# Mutations in an antibody Fv against a Streptomyces PRC-barrel protein

A loop phenylalanine offers an aromatic surface at this site on the target, a PRC-barrel domain-containing protein from Streptomyces. Nothing here rests on binding measurements; every structure and outcome is predicted.

Target sequence: MTDTKPSAAEPPAVGTAVVDTARGQVGEVRDVQYGHVYLRPFGGGREWPAEPGFVRTATPTEVLSAQVDR

Starting Fv: VH: QVQLQQSGPEVVKPGASVKMSCKASGYSSAKFDIHWVRQKPGQGLDWIGYIVIHKGDTDYDEKFKGKATLTSDTSTSTAYMELSSLRSEDTAVYYCARYGFYPEGGPFFYYWGQGTLVTVSS VL: DIVMTQSPDSLAVSLGERVTMNCKSSQSLFFSINNQNYLAWYQQKPGQSPKLLIYWASTRASGVPDRFSGSGSGTDFTLTISSVQAEDVAVYYCQQEMSGTTFGGGTKLEIK

Co-folded model of the target and the binder:
């Protein structure tokens, strides 16, 4: 019986609302290149690179809060 | 492999407090939320609240405000829950749990501790 | 608050039978931004912690046998076990993450 290992997870699709758990910040996936997931903040601002292994899909509450809160 | 190890069972008298722990291991970063869930004997699952381990930010279901207090120790990747003013109806198994990360589990509880039985006995 | 209602409360079936159980939410669990239903199913065997079976309403978690499948959208969801095995004796819970976190009351599966 083989455990599923935490590994280089398949990157999230462009347009997905996610949380970068390393930063504690919600963003929209804009691009995936060479080991990074590039996120755009909902409140505006500079895109940032996130490590795929620290990215998870956001809950709706997290997305809605990020759209209101800067 | 991620594991959540909880502290052992507690038997306490009404009015007492208890503090239990949930230690995360098998992962090099403590940058995640720990959620807590209660299960009374023979009953379903009740969400209590969560804590962001490295920031200490918390949120609680309203019925547990004043009953449960969540704290954390980032250096040991450990979350704590203290239950105060215990009564017989607080007898339950208390689980810690954590969301999965992309693409496995989504914002759903992929990882569970083994549970801590708290028995409040008069 | 989103209320999660499961039915039936319990079932008893013979080995190899097909089983369905239902979960209804008081509000839609579909979130258009992520194009997903925020619904999961858990299995809890006697004396054990819950185990994630299905997430996004229909995606099997890693290591979950093919006989488990989830379906539905919006407010109505179904867990199906195509051929029940002895090790499937458990309580099954649905759970929403659309608004906060709420579990259904559970469906207990027993073998006749």
């Amino acid at each position: 019986m083989t455990d599923t290992k935490p590994s280089a997870a398949e990157p999230p699709a462009v347009g997905t609302a996610v949380v970068d758990t390393a930063r504690g910040q919600v963003g929209e996936v804009r691009d995936v290149q060479y080991g990074h997931v590039y996120l755009r903040p909902f409140g505006g601002g500079r895109e940032w690179p996130a490590e795929p292994g620290f990215v998870r899909t956001a809950t709706p509450t997290e997305v809605l809060s990020a759209q209101v809160d800067r | 492999q991620v594991q959540l190890q909880q502290s052992g069972p507690e038997v306490v008298k009404p009015g007492a407090s208890v503090k239990m722990s949930c230690k995360a291991s098998g992962y090099s970063s403590a940058k995640f939320d720990i959620h807590w869930v209660r299960q009374k004997p023979g009953q379903g699952l009740d969400w209590i609240g969560y804590i962001v381990i490295h920031k200490g930010d918390t949120d609680y279901d309203e019925k547990f405000k004043g009953k449960a207090t969540l704290t954390s120790d980032t250096s040991t990747s450990t979350a704590y829950m203290e239950l105060s003013s215990l009564r017989s109806e607080d007898t339950a198994v208390y689980y810690c749990a954590r969301y999965g990360f992309y693409p496995e589990g989504g914002p759903f509880f992929y990882y569970w501790g083994q549970g801590t039985l708290v028995t409040v006995s008069s | 608050d989103i209320v999660m209602t499961q039915s039936p409360d319990s079932l008893a079936v013979s080995l190899g039978e097909r089983v369905t159980m239902n979960c209804k939410s008081s509000q839609s669990l579909f979130f258009s931004i992520n194009n997903q239903n925020y619904l999961a199913w858990y299995q809890q065997k006697p004396g054990q912690s819950p185990k994630l079976l299905i997430y996004w309403a229909s995606t099997r978690a890693s290591g979950v046998p093919d006989r488990f499948s989830g379906s539905g959208s919006g407010t109505d969801f179904t867990l199906t076990i195509s051929s029940v095995q002895a090790e499937d004796v458990a309580v099954y819970y649905c759970q929403q993450e659309m608004s906060g976190t709420t579990f259904g009351g559970g469906t207990k599966l027993e073998i006749k």

Numbering is sequential along each chain. The prefixes H: and L: mark the binder's heavy and light chains, and target residues, such as that phenylalanine, F54, have none. Each variant is made from the incumbent, the best design so far.

Variant 1. With D to N at position H:33, F to S at H:101 and S to W at L:62, predicted binding is much weaker. H:D33 originally sits near the like-charged E62, and H:F101 rests against P6. The variant cannot be placed reliably, so contacts cannot show which mutation is responsible. The starting design stays.

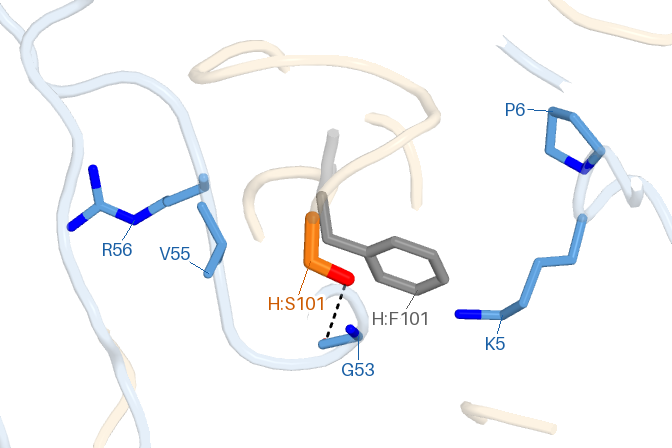
F to S at H:101 near P6 and R56, with the old side chain gray, the new one orange and target residues blue. Only one of the repeated predictions is pictured each time, with dashes for its possible hydrogen bonds; the text goes by what most predictions agree on, which may be fewer bonds.

Variant 2. F to L at position H:101 and I to F at L:33 together are predicted to strengthen binding. The pose shifts, and H:101, in CDR-H3, trades P6 for F54. In CDR-L1, the isoleucine only grazes the target, whereas L:F33 lies against A17, F42 and V63. The larger ring plausibly covers this nonpolar patch better, though neither mutation is isolated. Both carry forward.

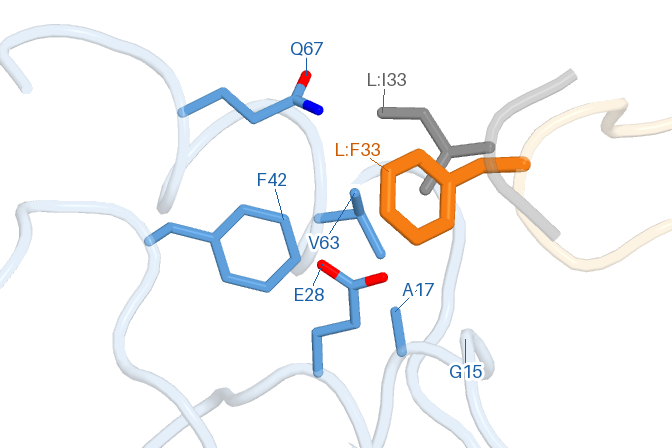
I to F at L:33, beside A17, F42 and V63.

Variant 3. S to Y at position H:28, Y to L at H:99 and Y to I at H:102 leave the prediction about level. In a shifted pose, H:Y28 adds K5 and P6 to its F54 contact, while H:L99 loses T59. H:I102 gives up E10, P11 and P52, but meets R56 and keeps the backbone hydrogen bond with V55. Gains and losses may cancel, and the incumbent stands.

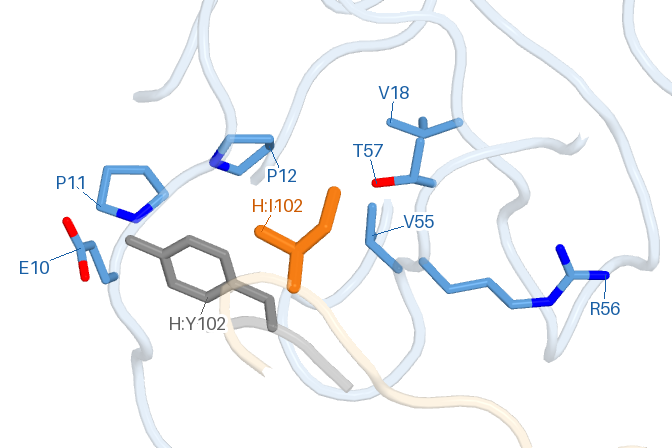
Y to I at H:102 near P12, V55 and R56, with the old binder laid onto the new pose.

Variant 4. After F to L at position H:32, Y to L at H:102 and P to N at H:107, the modelled interface deteriorates sharply. H:L102 still touches P12 but lacks the tyrosine residue's hydrogen bonds to the E10 and V55 backbones. H:N107 adds T57, and H:32 remains marginal. Since isoleucine keeps the V55 bond in variant 3, its loss here may matter.

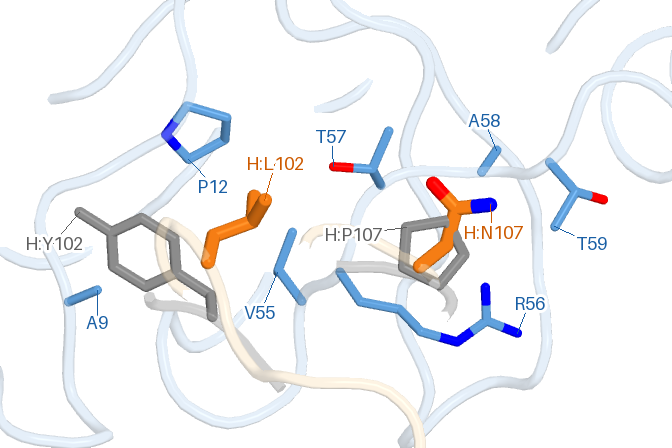
Y to L at H:102 and P to N at H:107, with P12, V55, T57 and T59.

Variant 5. The predicted effect of N to K at position L:34, Y to W at L:38 and S to D at L:99 is strongly negative. In the incumbent, L:N34 and L:Y38 hydrogen-bond to the backbones of A17 and A58, respectively. Bulkier replacements may not fit that geometry, but no dependable pose is available to confirm it.

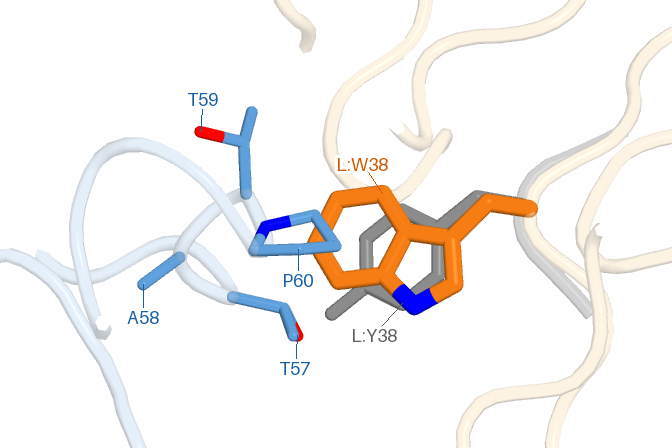
Y to W at L:38 near A58, T59 and P60, with the variant laid onto the earlier pose.

Variant 6. With S to G at position L:62 and S to H at L:99, the design comes out behind in the prediction. Before and after, L:62 has no steady target contact and L:99 only brushes T61. The contacts do not explain the decline.

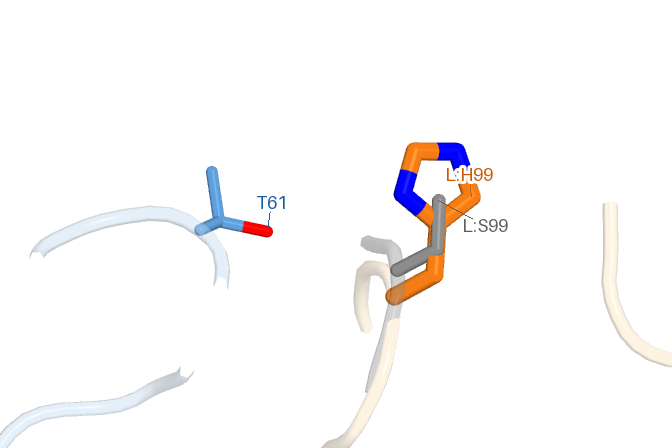
S to H at L:99, next to T61.

Variant 7. With A to T at position H:30, L to G at H:101 and P to D at H:103, the modelled interface improves. The new residues themselves touch little: H:G101 loses F54, H:D103 exchanges A8 for a glancing contact with E10, and H:T30 has no steady partner. However, the pose shifts, bringing H:Y27 against K5 and H:K31 against T21 and F54. A more flexible CDR-H3 may let CDR-H1 settle closer. This variant becomes the incumbent.

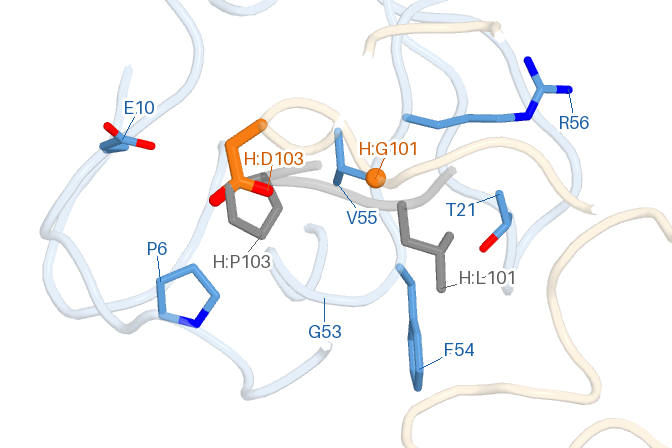
L to G at H:101 and P to D at H:103, with E10, F54, V55 and R56.

Variant 8. S to I at position H:28, Y to H at H:102 and N to D at L:34 are predicted to weaken binding greatly. H:I28, lacking serine's hydroxyl, loses the hydrogen bond to the G53 backbone. L:D34 loses the bond to A17, and L:Y38 its bond to A58. H:H102 keeps the tyrosine's hydrogen bonds, so the losses elsewhere seem the likelier cause.

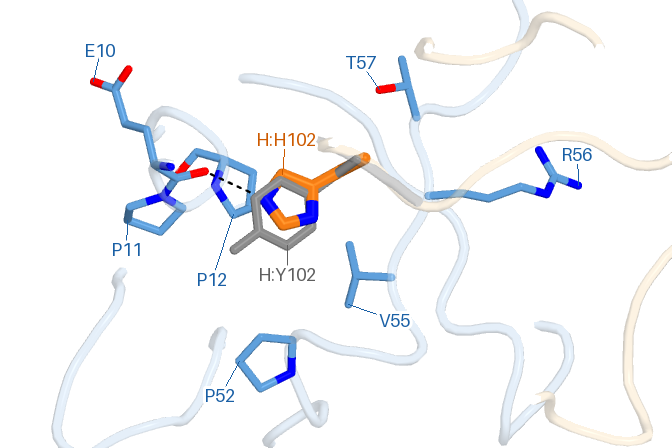
Y to H at H:102, among E10, P11, P12 and V55.

Variant 9. Combining F to Y at position H:32, D to E at H:103 and F to R at L:31 puts the design far behind in the prediction. Beforehand, H:F32 meets T21 and R56, and L:F31 covers the helix residues P60, V63 and L64. A charged arginine probably suits that nonpolar face poorly, although the new pose is too uncertain to read.

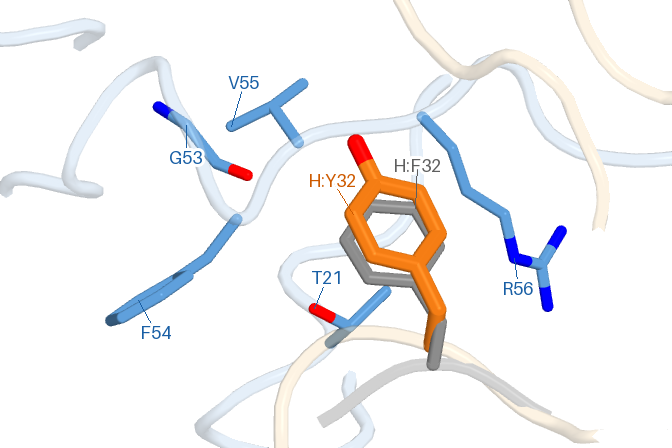
F to Y at H:32 near T21 and R56, with the variant laid onto the earlier pose.

Variant 10. For Y to D at position H:27 and S to A at L:62, the predicted effect is negative. H:Y27 lies against D3, K5 and G53, whereas the short aspartate holds no steady contact and might be repelled by D3. L:62 stays off the target, making the lost ring the more plausible cause.

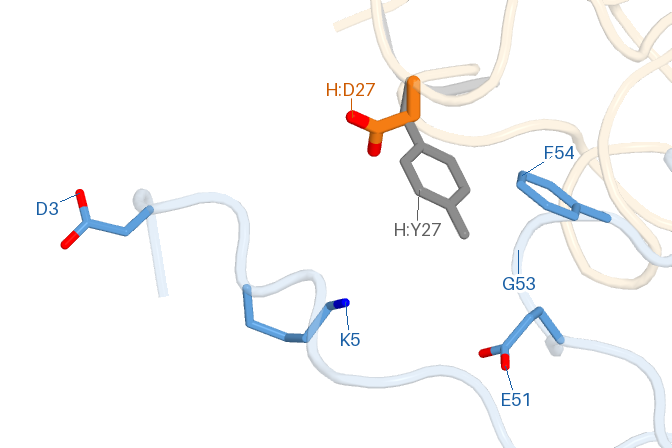
Y to D at H:27, near D3, K5 and G53.

Variant 11. K to E at position H:55, G to Q at H:101 and Y to L at H:111 make predicted binding far weaker. In the incumbent, H:K55 of CDR-H2 hydrogen-bonds to the R23 backbone, while the other positions have little or no contact. The charge reversal could be costly, but without a reliable pose the cause is unresolved.

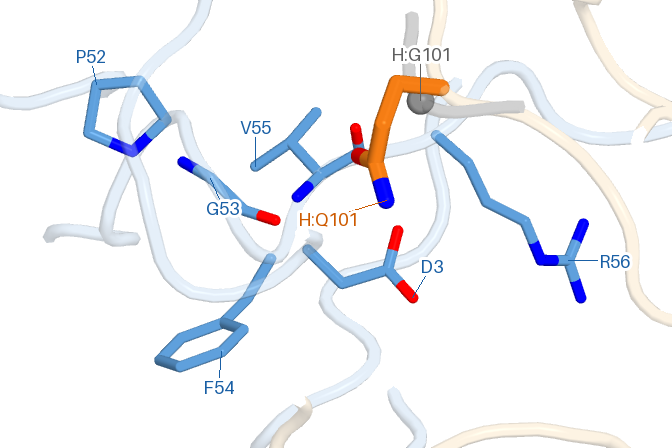
G to Q at H:101, with G53, F54, V55 and R56.

Variant 12. T to A at position H:30, G to L at H:101 and F to I at L:33 have a roughly neutral predicted effect. H:L101 gains G53 and F54, while L:I33 gives up the ring's close fit with A17, F42 and V63. H:F32 also loses R56. One nonpolar patch may compensate for the other, and the incumbent is retained.

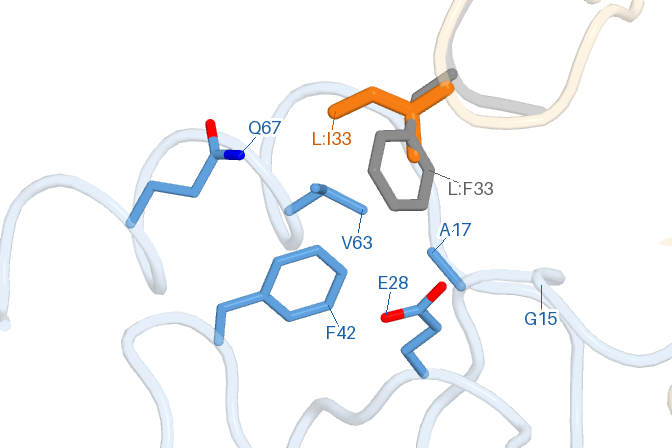
F to I at L:33, beside A17, F42 and V63.

Variant 13. With K to D at position H:31, E to Q at H:104 and N to Y at L:34, the predicted effect is strongly negative. H:K31 previously spans T21, A22 and F54, and L:N34 bonds to the A17 backbone. Aspartate may be too short for the first role and tyrosine too large for the second, but the variant has no trustworthy placement.

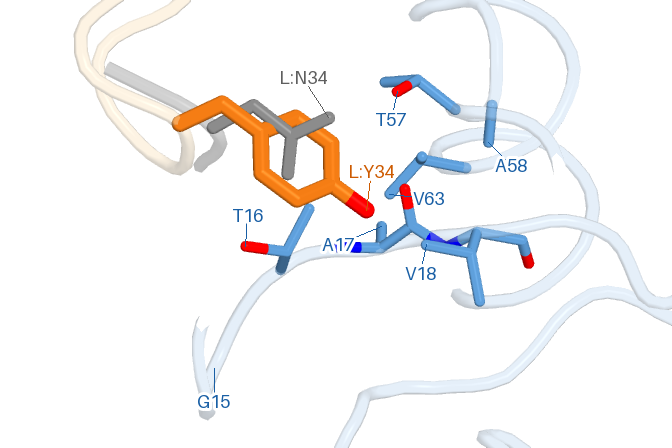
N to Y at L:34 near T16, A17 and A58, with the variant laid onto the earlier pose.

Variant 14. E to M at position H:104, F to H at L:31 and G to N at L:100 are predicted to weaken binding severely. Of the original residues, only L:F31 is firmly engaged, on P60, V63 and L64. As in variant 9, a more polar replacement accompanies an uncertain pose, which suggests that the helix prefers a hydrophobic partner.

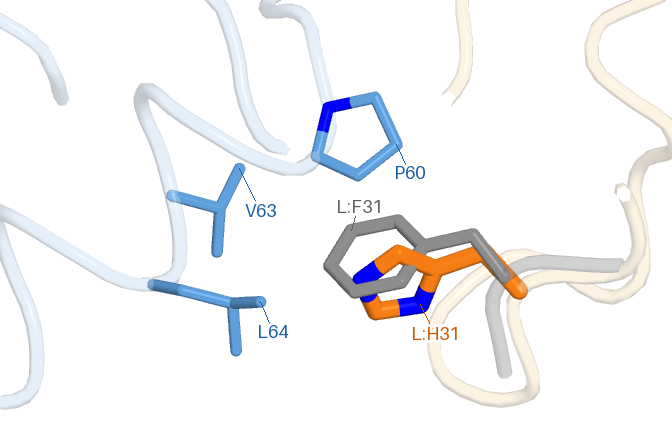
F to H at L:31 near P60, V63 and L64, with the variant laid onto the earlier pose.

Variant 15. With S to N at position H:28, K to H at H:31 and G to L at H:101, the design comes out ahead in the prediction. H:N28 preserves the G53 hydrogen bond, and H:H31 keeps T21, A22 and F54. The clearest change is at H:101, where leucine reaches K5, G53 and F54. Unlike in variant 12, L:F33 remains, so the added packing may now be a net gain. All three mutations are kept.

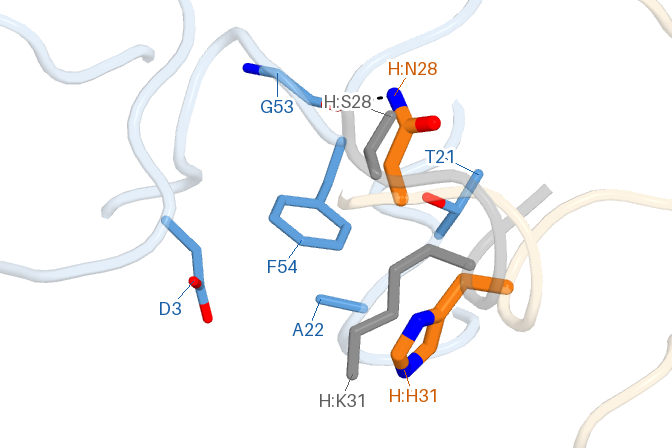
K to H at H:31 and S to N at H:28, with T21, A22, G53 and F54.

Variant 16. After D to E at position H:33, D to N at H:103 and M to Y at L:98, predicted binding is essentially unchanged. The longer H:E33 forms a salt bridge with R56, though it remains near E62. Neutral H:N103 loses the aspartate's salt bridge with K5, and L:Y98 keeps P60. The exchange of salt bridges appears to balance out, and the incumbent stays.

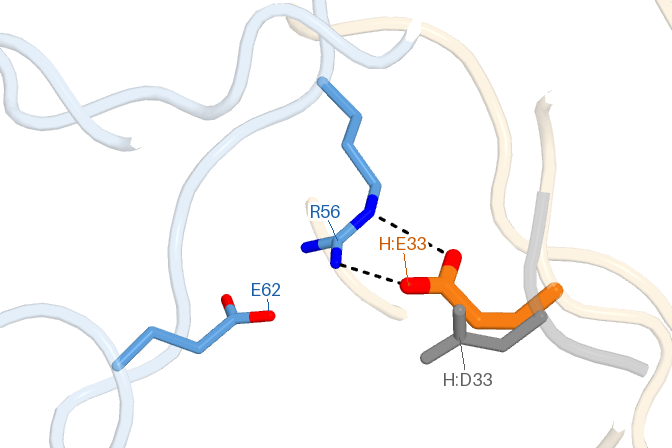
D to E at H:33, with R56 and E62.

Variant 17. With H to K at position H:31, F to I at L:33 and M to Y at L:98, the modelled interface deteriorates greatly. H:31 and L:98 keep their partners, but L:I33 loses the ring's packing with A17, E28, F42 and V63, and H:F32 loses R56. The missing ring is a likely contributor, here without the offsetting gain at H:101 seen in variant 12.

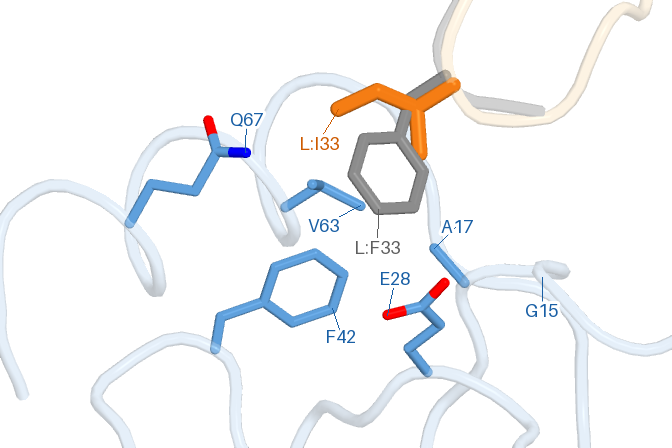
F to I at L:33, with A17, E28, F42 and V63.

The best design overall is variant 15, which comes out far ahead of the start in the prediction, with moderate confidence in its modelled interface. It carries S to N at H:28, A to T at H:30, K to H at H:31, F to L at H:101, P to D at H:103 and I to F at L:33.

Final Fv: VH: QVQLQQSGPEVVKPGASVKMSCKASGYNSTHFDIHWVRQKPGQGLDWIGYIVIHKGDTDYDEKFKGKATLTSDTSTSTAYMELSSLRSEDTAVYYCARYGLYDEGGPFFYYWGQGTLVTVSS VL: DIVMTQSPDSLAVSLGERVTMNCKSSQSLFFSFNNQNYLAWYQQKPGQSPKLLIYWASTRASGVPDRFSGSGSGTDFTLTISSVQAEDVAVYYCQQEMSGTTFGGGTKLEIK

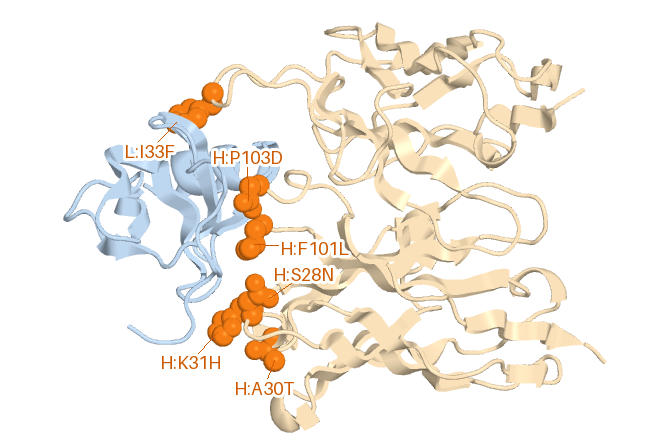
The whole final complex, with the target pale blue, the binder pale orange and side chains that differ from the start as orange spheres.

The predictions favor a binder that covers the target's nonpolar patches: phenylalanine at L:31 on the helix, phenylalanine at L:33 against F42 and V63, and H:Y27, H:H31 and H:L101 around F54. They also favor hydrogen bonds to the target's backbone, from a small polar residue at H:28 to G53, L:N34 to A17, L:Y38 to A58, and the main chain of H:Y102 to V55. An acid at H:103 can pair with K5, although a variant that pairs H:E33 with R56 instead does about as well.

The predictions argue against charged or polar replacements for H:Y27 and L:F31, a smaller side chain at L:33, replacing L:N34, and losing the V55 backbone bond. Because every variant combines mutations, these preferences for individual positions remain inferences.